The site on this target, a DUF6686 family protein from Cytophagales, poses a problem of mixed chemistry. Its mostly helical surface sets valine, leucine and isoleucine side chains close to acids, amides and lysines. A binder has to cover the nonpolar patches without burying a charged or polar group that has no partner.

Target sequence: MSNSLQLIEQNDFAYSAQCQKTSHLQMSFGNVSLMMTPKEFSLLKKHVQDTLINIKDIRCPHCRDIFIKTSVTNMSFLFSYDELCHMHDIMVNTLTMLEVQSILDKKE

The starting antibody Fv: VH: QVQLVQSGAELKKPGSSVKVSCKASGYDFFDSFMNWVKQAPGQGLEWIGRIAPHTESIHYNQDFKDKATLTVDKSTNTAYMELSSLRSEDTAVYYCARQLYRILFDWGQGTLVTVSS VL: DIQMTQSPSTLSASVGDRVTITCKASENINNFLSWYQQKPGKAPKLLIYGASNLKTGVPSRFSGSGSGTDFTLTISSLQPDDFATYYCGQGQKFPWTFGQGTKVEVK

Backbone model:
């Protein structure tokens, strides 16, 4: 299973990969590894994006003061502004890779 | 369908600046990176840099870091490139290009910037 | 920076000819290679991405091959619409770089 993961993108905070067998997406940062369907990944990307849009005053871009709720009751991720930006960049690149794959599949 | 419509040709004097626009439509502006490419007369293509429209994070080609400034206007889905301290070697057609993954998939029509005394 | 070298710089051909253009990268770029077509006064147009995948709407007479450092664009039977300048471009690492171009012109 881990040998079927192909790296898509990485930066100083996070990386993404795709499982060749299931086409599920991995997003990894710090001690966390999220394995998601493409739909779940897209929903998380939109949530991160909406969170970034609503931040009005960035007093400490390196300070972890931004909560991202998870589907697990009583559990949230805690990110800095800079970390969310890095994560969002990875997610954009990952989803556009899927868009390219979709274009290829429609050719058939 | 995806369209990138650029502002019109500019005639500029040395030492001035110019701001080229690229209005995007046909896709969610925040779902792709926007790139800028230079083509001097009779020459090939040179990558200037790329901006992430939502985060406004930028990767510049080192050759352009003191020449070009990339910005976006999120409310109008428009990307901008400003060239400062114009010189004759800045005369070129400048393209915006929408990035999918690692690919410059869609291109604007180009904007001719001419720098002459 | 990754240097991209195309050959030939200029190619004279007739309608119906098989045309081959090569592109060499100064270091491994895996398959992150695209081919672009540009006609005078027009923007570049993406033909091929990922070394070998045709963009939707590109005629099947265009094909791409290669990986690593050596890449080839082939036009199996040249048509009047194919006289243009062709560029390769790499997306492996920043700064993204292009070949110097290959002009395909009427013999």
């Amino acid at each position: 299973m881990s040998n079927s993961l192909q790296l898509i993108e990485q930066n100083d905070f996070a990386y993404s990969a795709q499982c060749q067998k299931t086409s599920h997406l991995q997003m990894s940062f710090g001690n966390v590894s999220l394995m998601m369907t493409p739909k779940e990944f897209s929903l998380l990307k939109k949530h991160v994006q909406d969170t970034l849009i609503n931040i009005k005053d960035i007093r400490c871009p390196h300070c972890r003061d931004i909560f991202i709720k998870t589907s697990v009751t009583n559990m949230s991720f805690l990110f800095s502004y800079d970390e969310l930006c890095h994560m969002h960049d990875i997610m954009v690149n990952t989803l556009t890779m899927l868009e390219v794959q979709s274009i290829l599949d429609k050719k058939e | 369908q995806v369209q990138l419509v650029q502002s019109g040709a500019e005639l500029k004097k040395p030492g001035s600046s110019v701001k080229v626009s690229c209005k995007a439509s046909g896709y969610d502006f925040f779902d792709s990176f926007m790139n800028w490419v230079k083509q001097a007369p009779g020459q090939g293509l040179e990558w200037i840099g790329r901006i992430a429209p939502h985060t406004e994070s930028i990767h510049y080609n080192q050759d352009f870091k003191d020449k070009a400034t990339l910005t976006v206007d999120k409310s109008t889905n428009t990307a901008y490139m400003e060239l400062s301290s114009l010189r004759s070697e800045d005369t070129a057609v400048y393209y915006c290009a929408r990035q999918l993954y690692r690919i410059l998939f869609d291109w604007g029509q180009g904007t001719l910037v001419t720098v002459s005394s | 920076d990754i240097q991209m070298t195309q050959s030939p710089s200029t190619l004279s051909a007739s309608v119906g000819d098989r045309v081959t253009i090569t592109c060499k990268a100064s270091e491994n770029i895996n398959n992150f290679l695209s081919w672009y077509q540009q006609k005078p006064g027009k923007a570049p147009k993406l033909l091929i991405y990922g070394a070998s995948n045709l963009k939707t709407g590109v005629p099947s007479r265009f094909s791409g091959s290669g990986s690593g450092t050596d890449f080839t664009l082939t036009i199996s039977s040249l048509q009047p619409d194919d006289f243009a300048t062709y560029y390769c471009g790499q997306g492996q690492k920043f700064p993204w770089t292009f070949g110097q171009g290959t002009k395909v012109e009427v013999k």

Residues are numbered sequentially along each chain, with no antibody numbering scheme. Binder residues are marked heavy or light. All structures and binding effects here are computed, and none has been tested by experiment.

In the starting model, the heavy chain's CDR-H1 and CDR-H2 loops meet the target around Lys45, Gln49 and Cys85 to Val92. CDR-H3 lies along target Asn93 to Ile103 and reaches the strand residues Ile8 and Glu9, while the light chain meets target Val100, Leu104 and Lys107. Each variant is compared with the reference, the best design up to that point.

## Variant 1: light 49

Light Tyr49→Leu strengthens predicted binding. The tyrosine at this framework position lies against target Val100 and Leu104, and leucine keeps only the Leu104 contact. A compact aliphatic side chain may suit this nonpolar stretch of helix better than a rigid ring with a hydroxyl, even though it touches less. This variant becomes the reference.

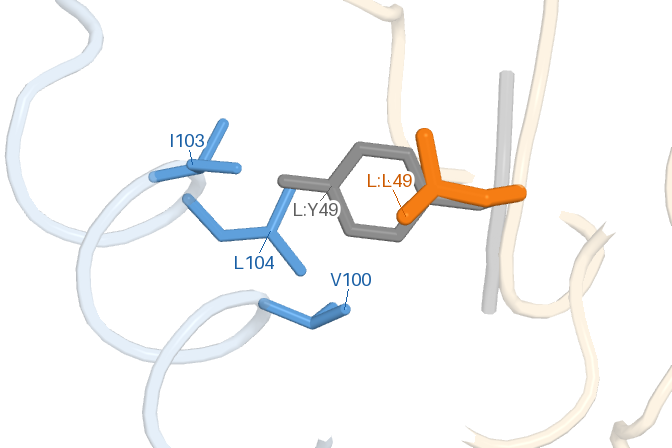
Light Tyr49→Leu beside target Val100, Ile103 and Leu104, with the old side chain in gray, the new one in orange and target residues in blue. These views use one predicted model apiece and draw its polar contacts as dashes; the text follows the consensus of the predictions, so the two can differ.

## Variant 2: heavy 32

Heavy Ser32→Ala leaves predicted binding about the same. The CDR-H1 serine only grazes target Val92 and Thr96, and alanine just brushes Val92. The hydroxyl appears to contribute little, and the reference keeps serine.

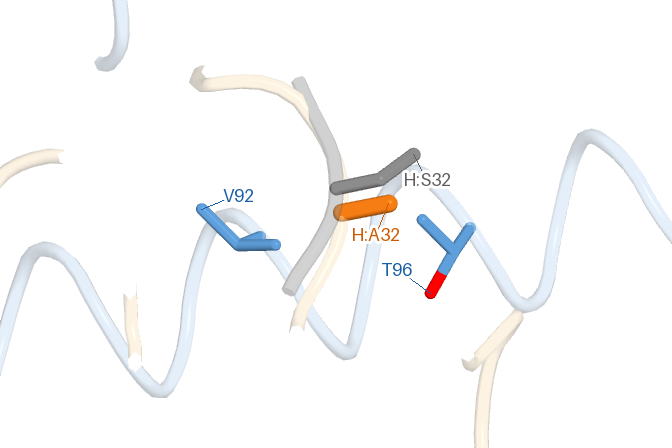
Heavy Ser32→Ala with target Val92 and Thr96.

## Variant 3: heavy 33

With heavy Phe33→Trp, predicted binding is weaker. The CDR-H1 phenylalanine rests on target Asp89 and Val92, and tryptophan extends that footprint to Asn93. The added contact does not pay off, perhaps because the larger ring crowds these residues or shields their polar groups from water. Phenylalanine stays.

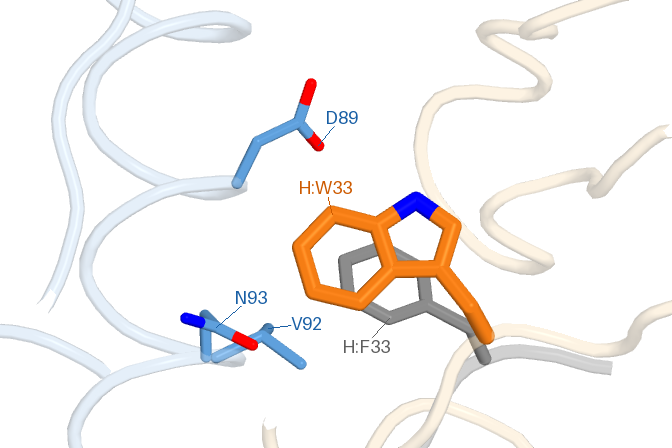
Heavy Phe33→Trp with target Asp89, Val92 and Asn93.

## Variant 4: heavy 105

Heavy Phe105→Trp makes no clear difference to predicted binding. In CDR-H3, phenylalanine contacts target Ile103, while tryptophan reaches Val100 as well. Heavy Tyr101 also gains a hydrogen bond to target Glu9. There seems to be room for either ring, but the additions bring no net benefit and the mutation is not kept.

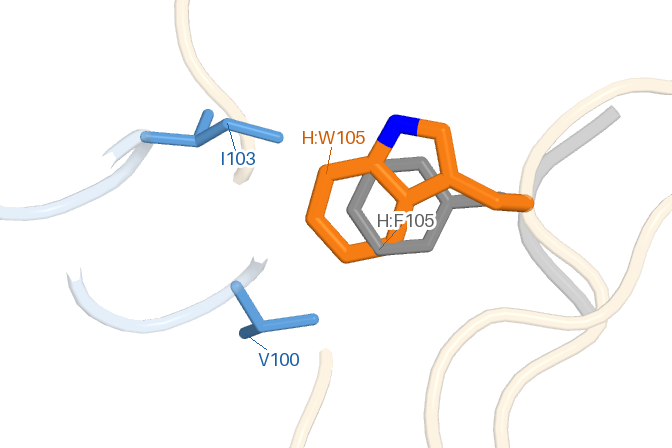
Heavy Phe105→Trp with target Val100 and Ile103.

## Variant 5: heavy 30

Predicted binding holds level with heavy Phe30→Met. The CDR-H1 phenylalanine skims target Lys45, Gln49, His88 and Val92, whereas the flexible methionine settles against Gln49. Trading glancing contacts for a firmer one looks like an even exchange, and the reference is unchanged.

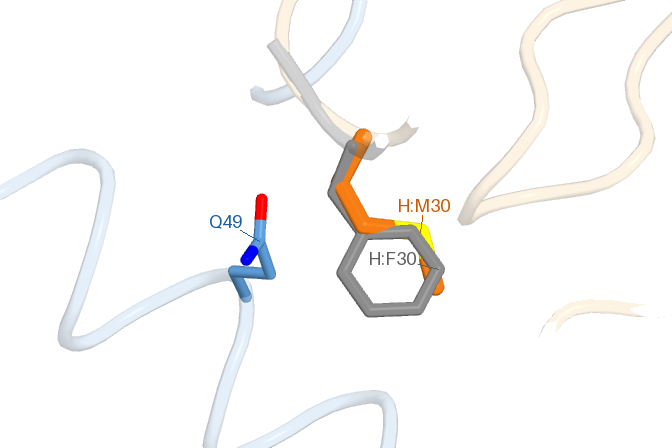
Heavy Phe30→Met with target Gln49.

## Variant 6: heavy 57

Heavy Ser57→Arg yields neither a predicted gain nor a loss. The CDR-H2 serine scarcely reaches target Asp89. Arginine forms a salt bridge with it and also leans on target Cys85. Pulling charges out of water and fixing a long side chain in place may cost as much as the pairing returns. Serine is retained.

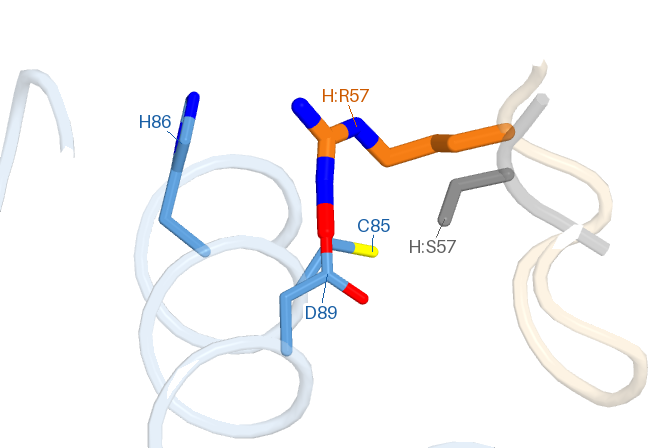
Heavy Ser57→Arg with target Cys85, His86 and Asp89.

## Variant 7: light 49

For light Leu49→Met, predicted binding is essentially unchanged. Both side chains contact target Leu104, suggesting that either nonpolar, nonaromatic residue serves. Elsewhere, heavy His54 swaps its hydrogen bond to the backbone of target Gln49 for one to target His88. Leucine remains in the reference.

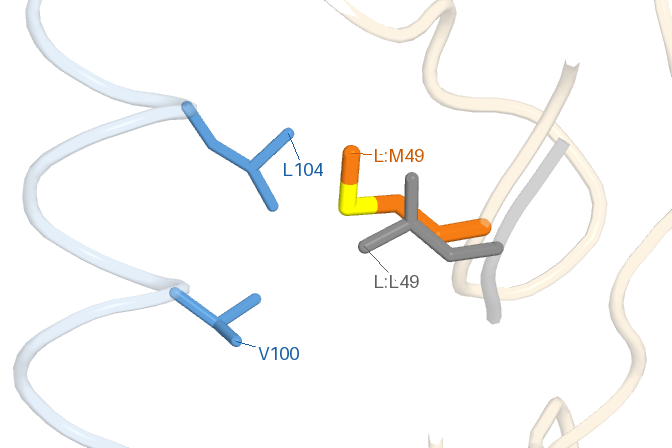
Light Leu49→Met with target Val100 and Leu104.

## Variant 8: heavy 33

Heavy Phe33→Asp causes a large predicted loss. Phenylalanine covers target Asp89 and Val92, but the aspartate variant cannot be placed reliably on the target, so its contacts are unknown. Repulsion from Asp89 and the cost of a charge next to Val92 are plausible causes. The mutation is dropped.

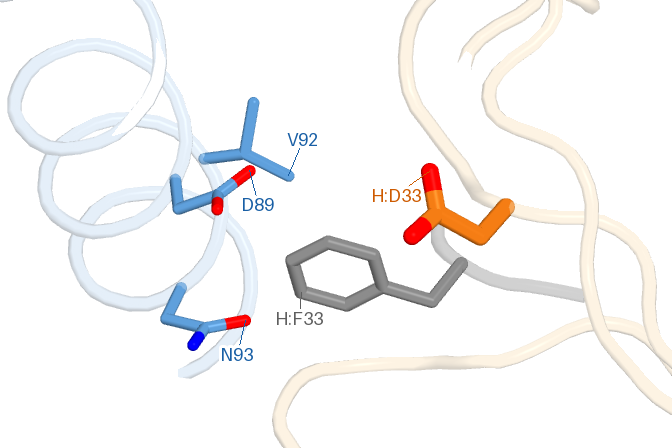
Heavy Phe33→Asp with target Asp89, Val92 and Asn93.

## Variant 9: heavy 100

Heavy Leu100→Val weakens predicted binding. The CDR-H3 leucine spans target Thr96, Glu99 and Val100, and the shorter valine no longer reaches Val100. Losing that hydrophobic contact probably explains the result, although valine's branching near the backbone could also affect the loop. Leucine is kept.

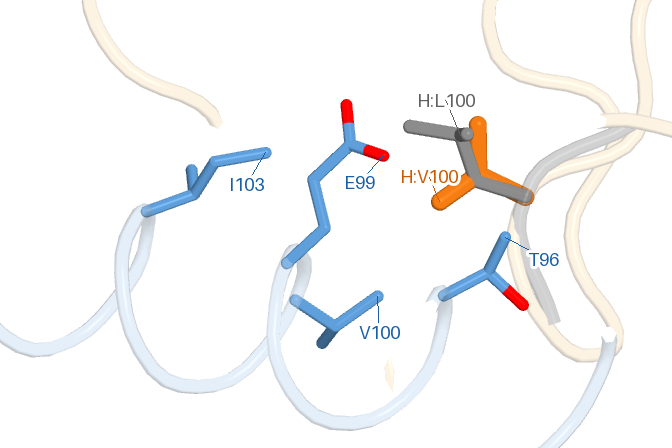
Heavy Leu100→Val with target Thr96, Glu99, Val100 and Ile103.

## Variant 10: heavy 31

Predicted binding is much weaker with heavy Asp31→Phe. The CDR-H1 aspartate forms a salt bridge with target Lys45, and with phenylalanine the complex has no dependable modeled arrangement. The mutation removes the lysine's charge partner and adds a bulky ring at once, so either could be responsible. Aspartate stays.

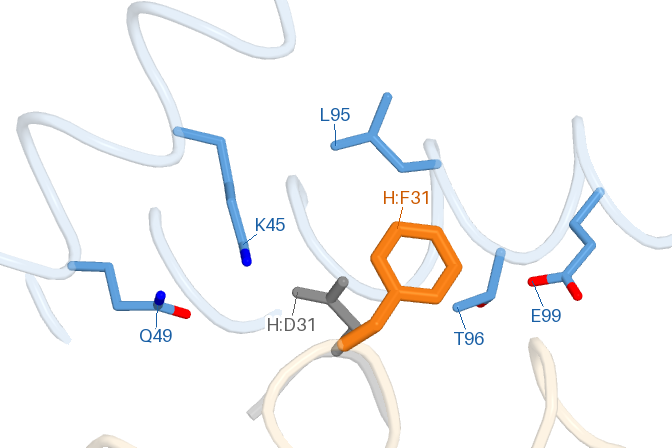
Heavy Asp31→Phe with target Lys45, Gln49, Leu95, Thr96 and Glu99.

## Variant 11: heavy 98

Heavy Arg98→Lys brings a predicted gain. The CDR-H3 arginine forms a salt bridge with target Glu99, while lysine makes no persistent contact with the target. New contacts appear elsewhere: heavy Phe33 reaches target Asn93, and heavy Thr55 both rests against and hydrogen-bonds to target Asp89.

The contacts at position 98 do not explain the gain. One possibility is that the slimmer lysine lets the heavy-chain loops seat better while keeping a positive charge. This variant becomes the reference.

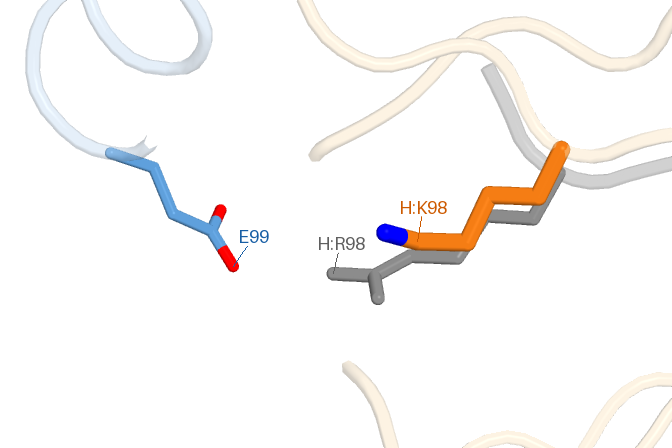
Heavy Arg98→Lys with target Glu99.

## Variant 12: light 49

Light Leu49→Tyr, which restores the starting residue, produces a large predicted loss. Tyrosine regains target Val100 alongside Leu104, but heavy Ile103 loses its own contact with Val100, and heavy Thr55 no longer sits snugly against target Asp89. The ring may compete with CDR-H3 for space and shift the interface. Leucine is thus favored over tyrosine with either residue at heavy 98, and it stays.

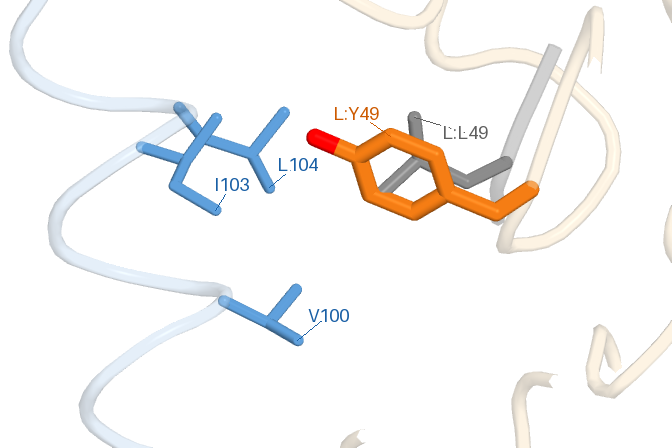
Light Leu49→Tyr with target Val100, Ile103 and Leu104.

## Variant 13: heavy 54

With heavy His54→Leu, predicted binding is stronger. The CDR-H2 histidine sits among target Gln49, Leu52, Ile53 and His88 and hydrogen-bonds to the Gln49 backbone. Leucine gives up that bond but keeps the same neighbors, and heavy Phe30 gains contact with target Ile53. With Leu52 and Ile53 lining this spot, nonpolar filling seems to be worth more than the hydrogen bond. This variant becomes the reference.

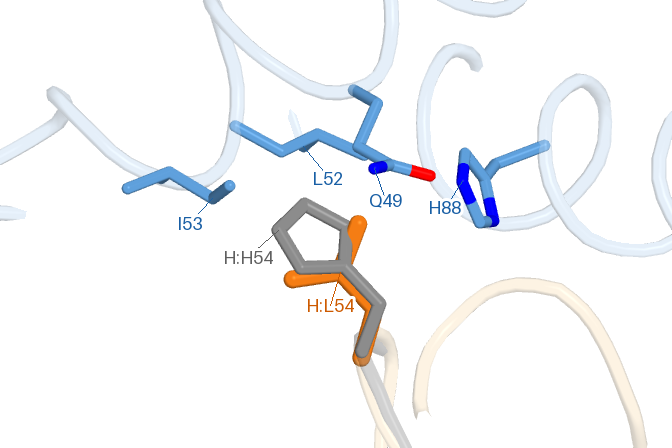
Heavy His54→Leu with target Gln49, Leu52, Ile53 and His88.

## Variant 14: heavy 33

Heavy Phe33→Asn has no appreciable effect on predicted binding. Phenylalanine now contacts target Asp89, Val92 and Asn93, while asparagine only brushes Val92. The ring therefore looks dispensable in this reference. Asparagine is close to aspartate in size, which points to charge as the trouble in variant 8, though the two are tested against different references. Phenylalanine is carried forward.

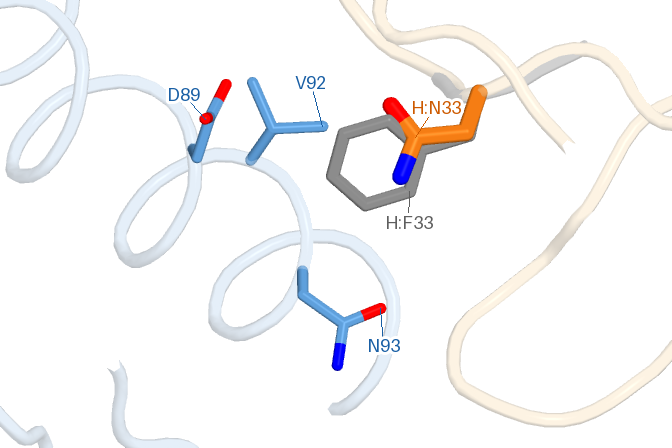
Heavy Phe33→Asn with target Asp89, Val92 and Asn93.

## Variant 15: heavy 54

Heavy Leu54→Gly sharply weakens predicted binding. Where leucine fills the space among target Gln49, Leu52, Ile53 and His88, glycine makes only faint contact with Ile53 and His88. Heavy Thr55 loses its close fit against target Asp89, and the light Leu54 backbone loses its hydrogen bond to target Lys107.

A new hydrogen bond from the heavy Phe30 backbone to target Lys45 and a contact between heavy Tyr101 and target Glu9 do not compensate. An unfilled hydrophobic space is the likely cause, perhaps along with a looser loop. Leucine is retained.

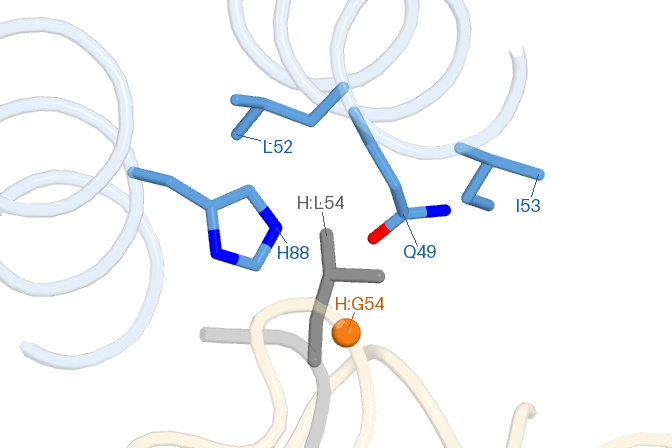
Heavy Leu54→Gly with target Gln49, Leu52, Ile53 and His88.

## Variant 16: heavy 30

Heavy Phe30→Arg leaves predicted binding where it is. Both side chains lie against target Gln49 and Ile53, with arginine's carbon chain presumably standing in for the ring. Heavy Tyr101 exchanges its packing against target Asn93 for a hydrogen bond from its own backbone. Together with the methionine result, this suggests a position tolerant of varied long side chains. The reference keeps phenylalanine.

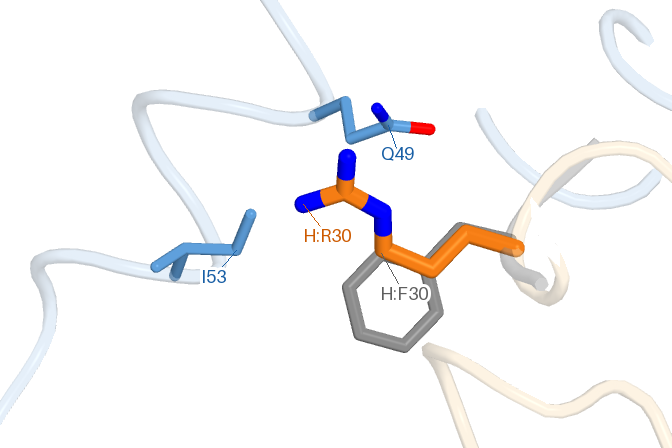
Heavy Phe30→Arg with target Gln49 and Ile53.

## The final design

The best design overall is variant 13, which carries light Tyr49→Leu + heavy Arg98→Lys + heavy His54→Leu. Its predicted binding is much stronger than that of the starting Fv, and its interface is modeled with confidence.

Final sequence: VH: QVQLVQSGAELKKPGSSVKVSCKASGYDFFDSFMNWVKQAPGQGLEWIGRIAPLTESIHYNQDFKDKATLTVDKSTNTAYMELSSLRSEDTAVYYCAKQLYRILFDWGQGTLVTVSS VL: DIQMTQSPSTLSASVGDRVTITCKASENINNFLSWYQQKPGKAPKLLILGASNLKTGVPSRFSGSGSGTDFTLTISSLQPDDFATYYCGQGQKFPWTFGQGTKVEVK

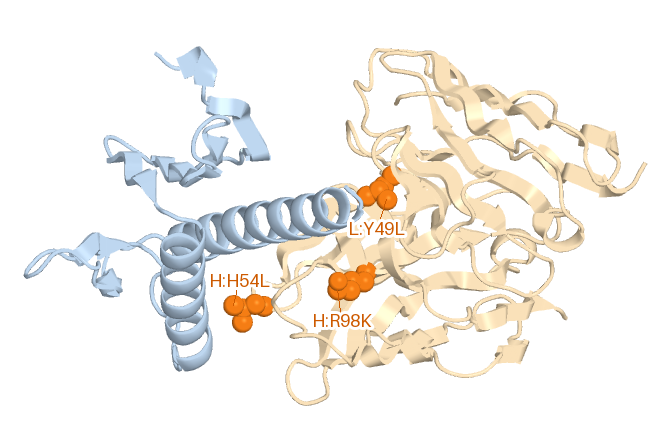
The whole final complex, with the target in pale blue, the binder in pale orange and the side chains that differ from the start as orange spheres.

## What the target wants from a binder

The predictions favor medium-sized aliphatic side chains on the target's hydrophobic patches: leucine at heavy 54 against Leu52 and Ile53, leucine at heavy 100 reaching Val100, and leucine or methionine at light 49 against Leu104. They also favor keeping heavy Asp31 opposite target Lys45, and lysine over arginine at heavy 98, even at the cost of a salt bridge.

Several positions contribute to the final modeled interface but are never mutated, so their preferences are unknown. Heavy Thr55 hydrogen-bonds to target Asp89, heavy Tyr101 contacts target Ile8, Asn93 and Met97, heavy Arg102 pairs with target Glu9, and heavy Ile103 covers target Val100. Heavy 30, 32, 57 and 105 tolerate the substitutions tried, and heavy 33 accepts phenylalanine or asparagine.

The models argue against tyrosine at light 49, phenylalanine at heavy 31, tryptophan or aspartate at heavy 33, and shrinking the leucines at heavy 54 and 100. On this surface, a good nonpolar fit is a better guide to predicted binding than an added contact or salt bridge.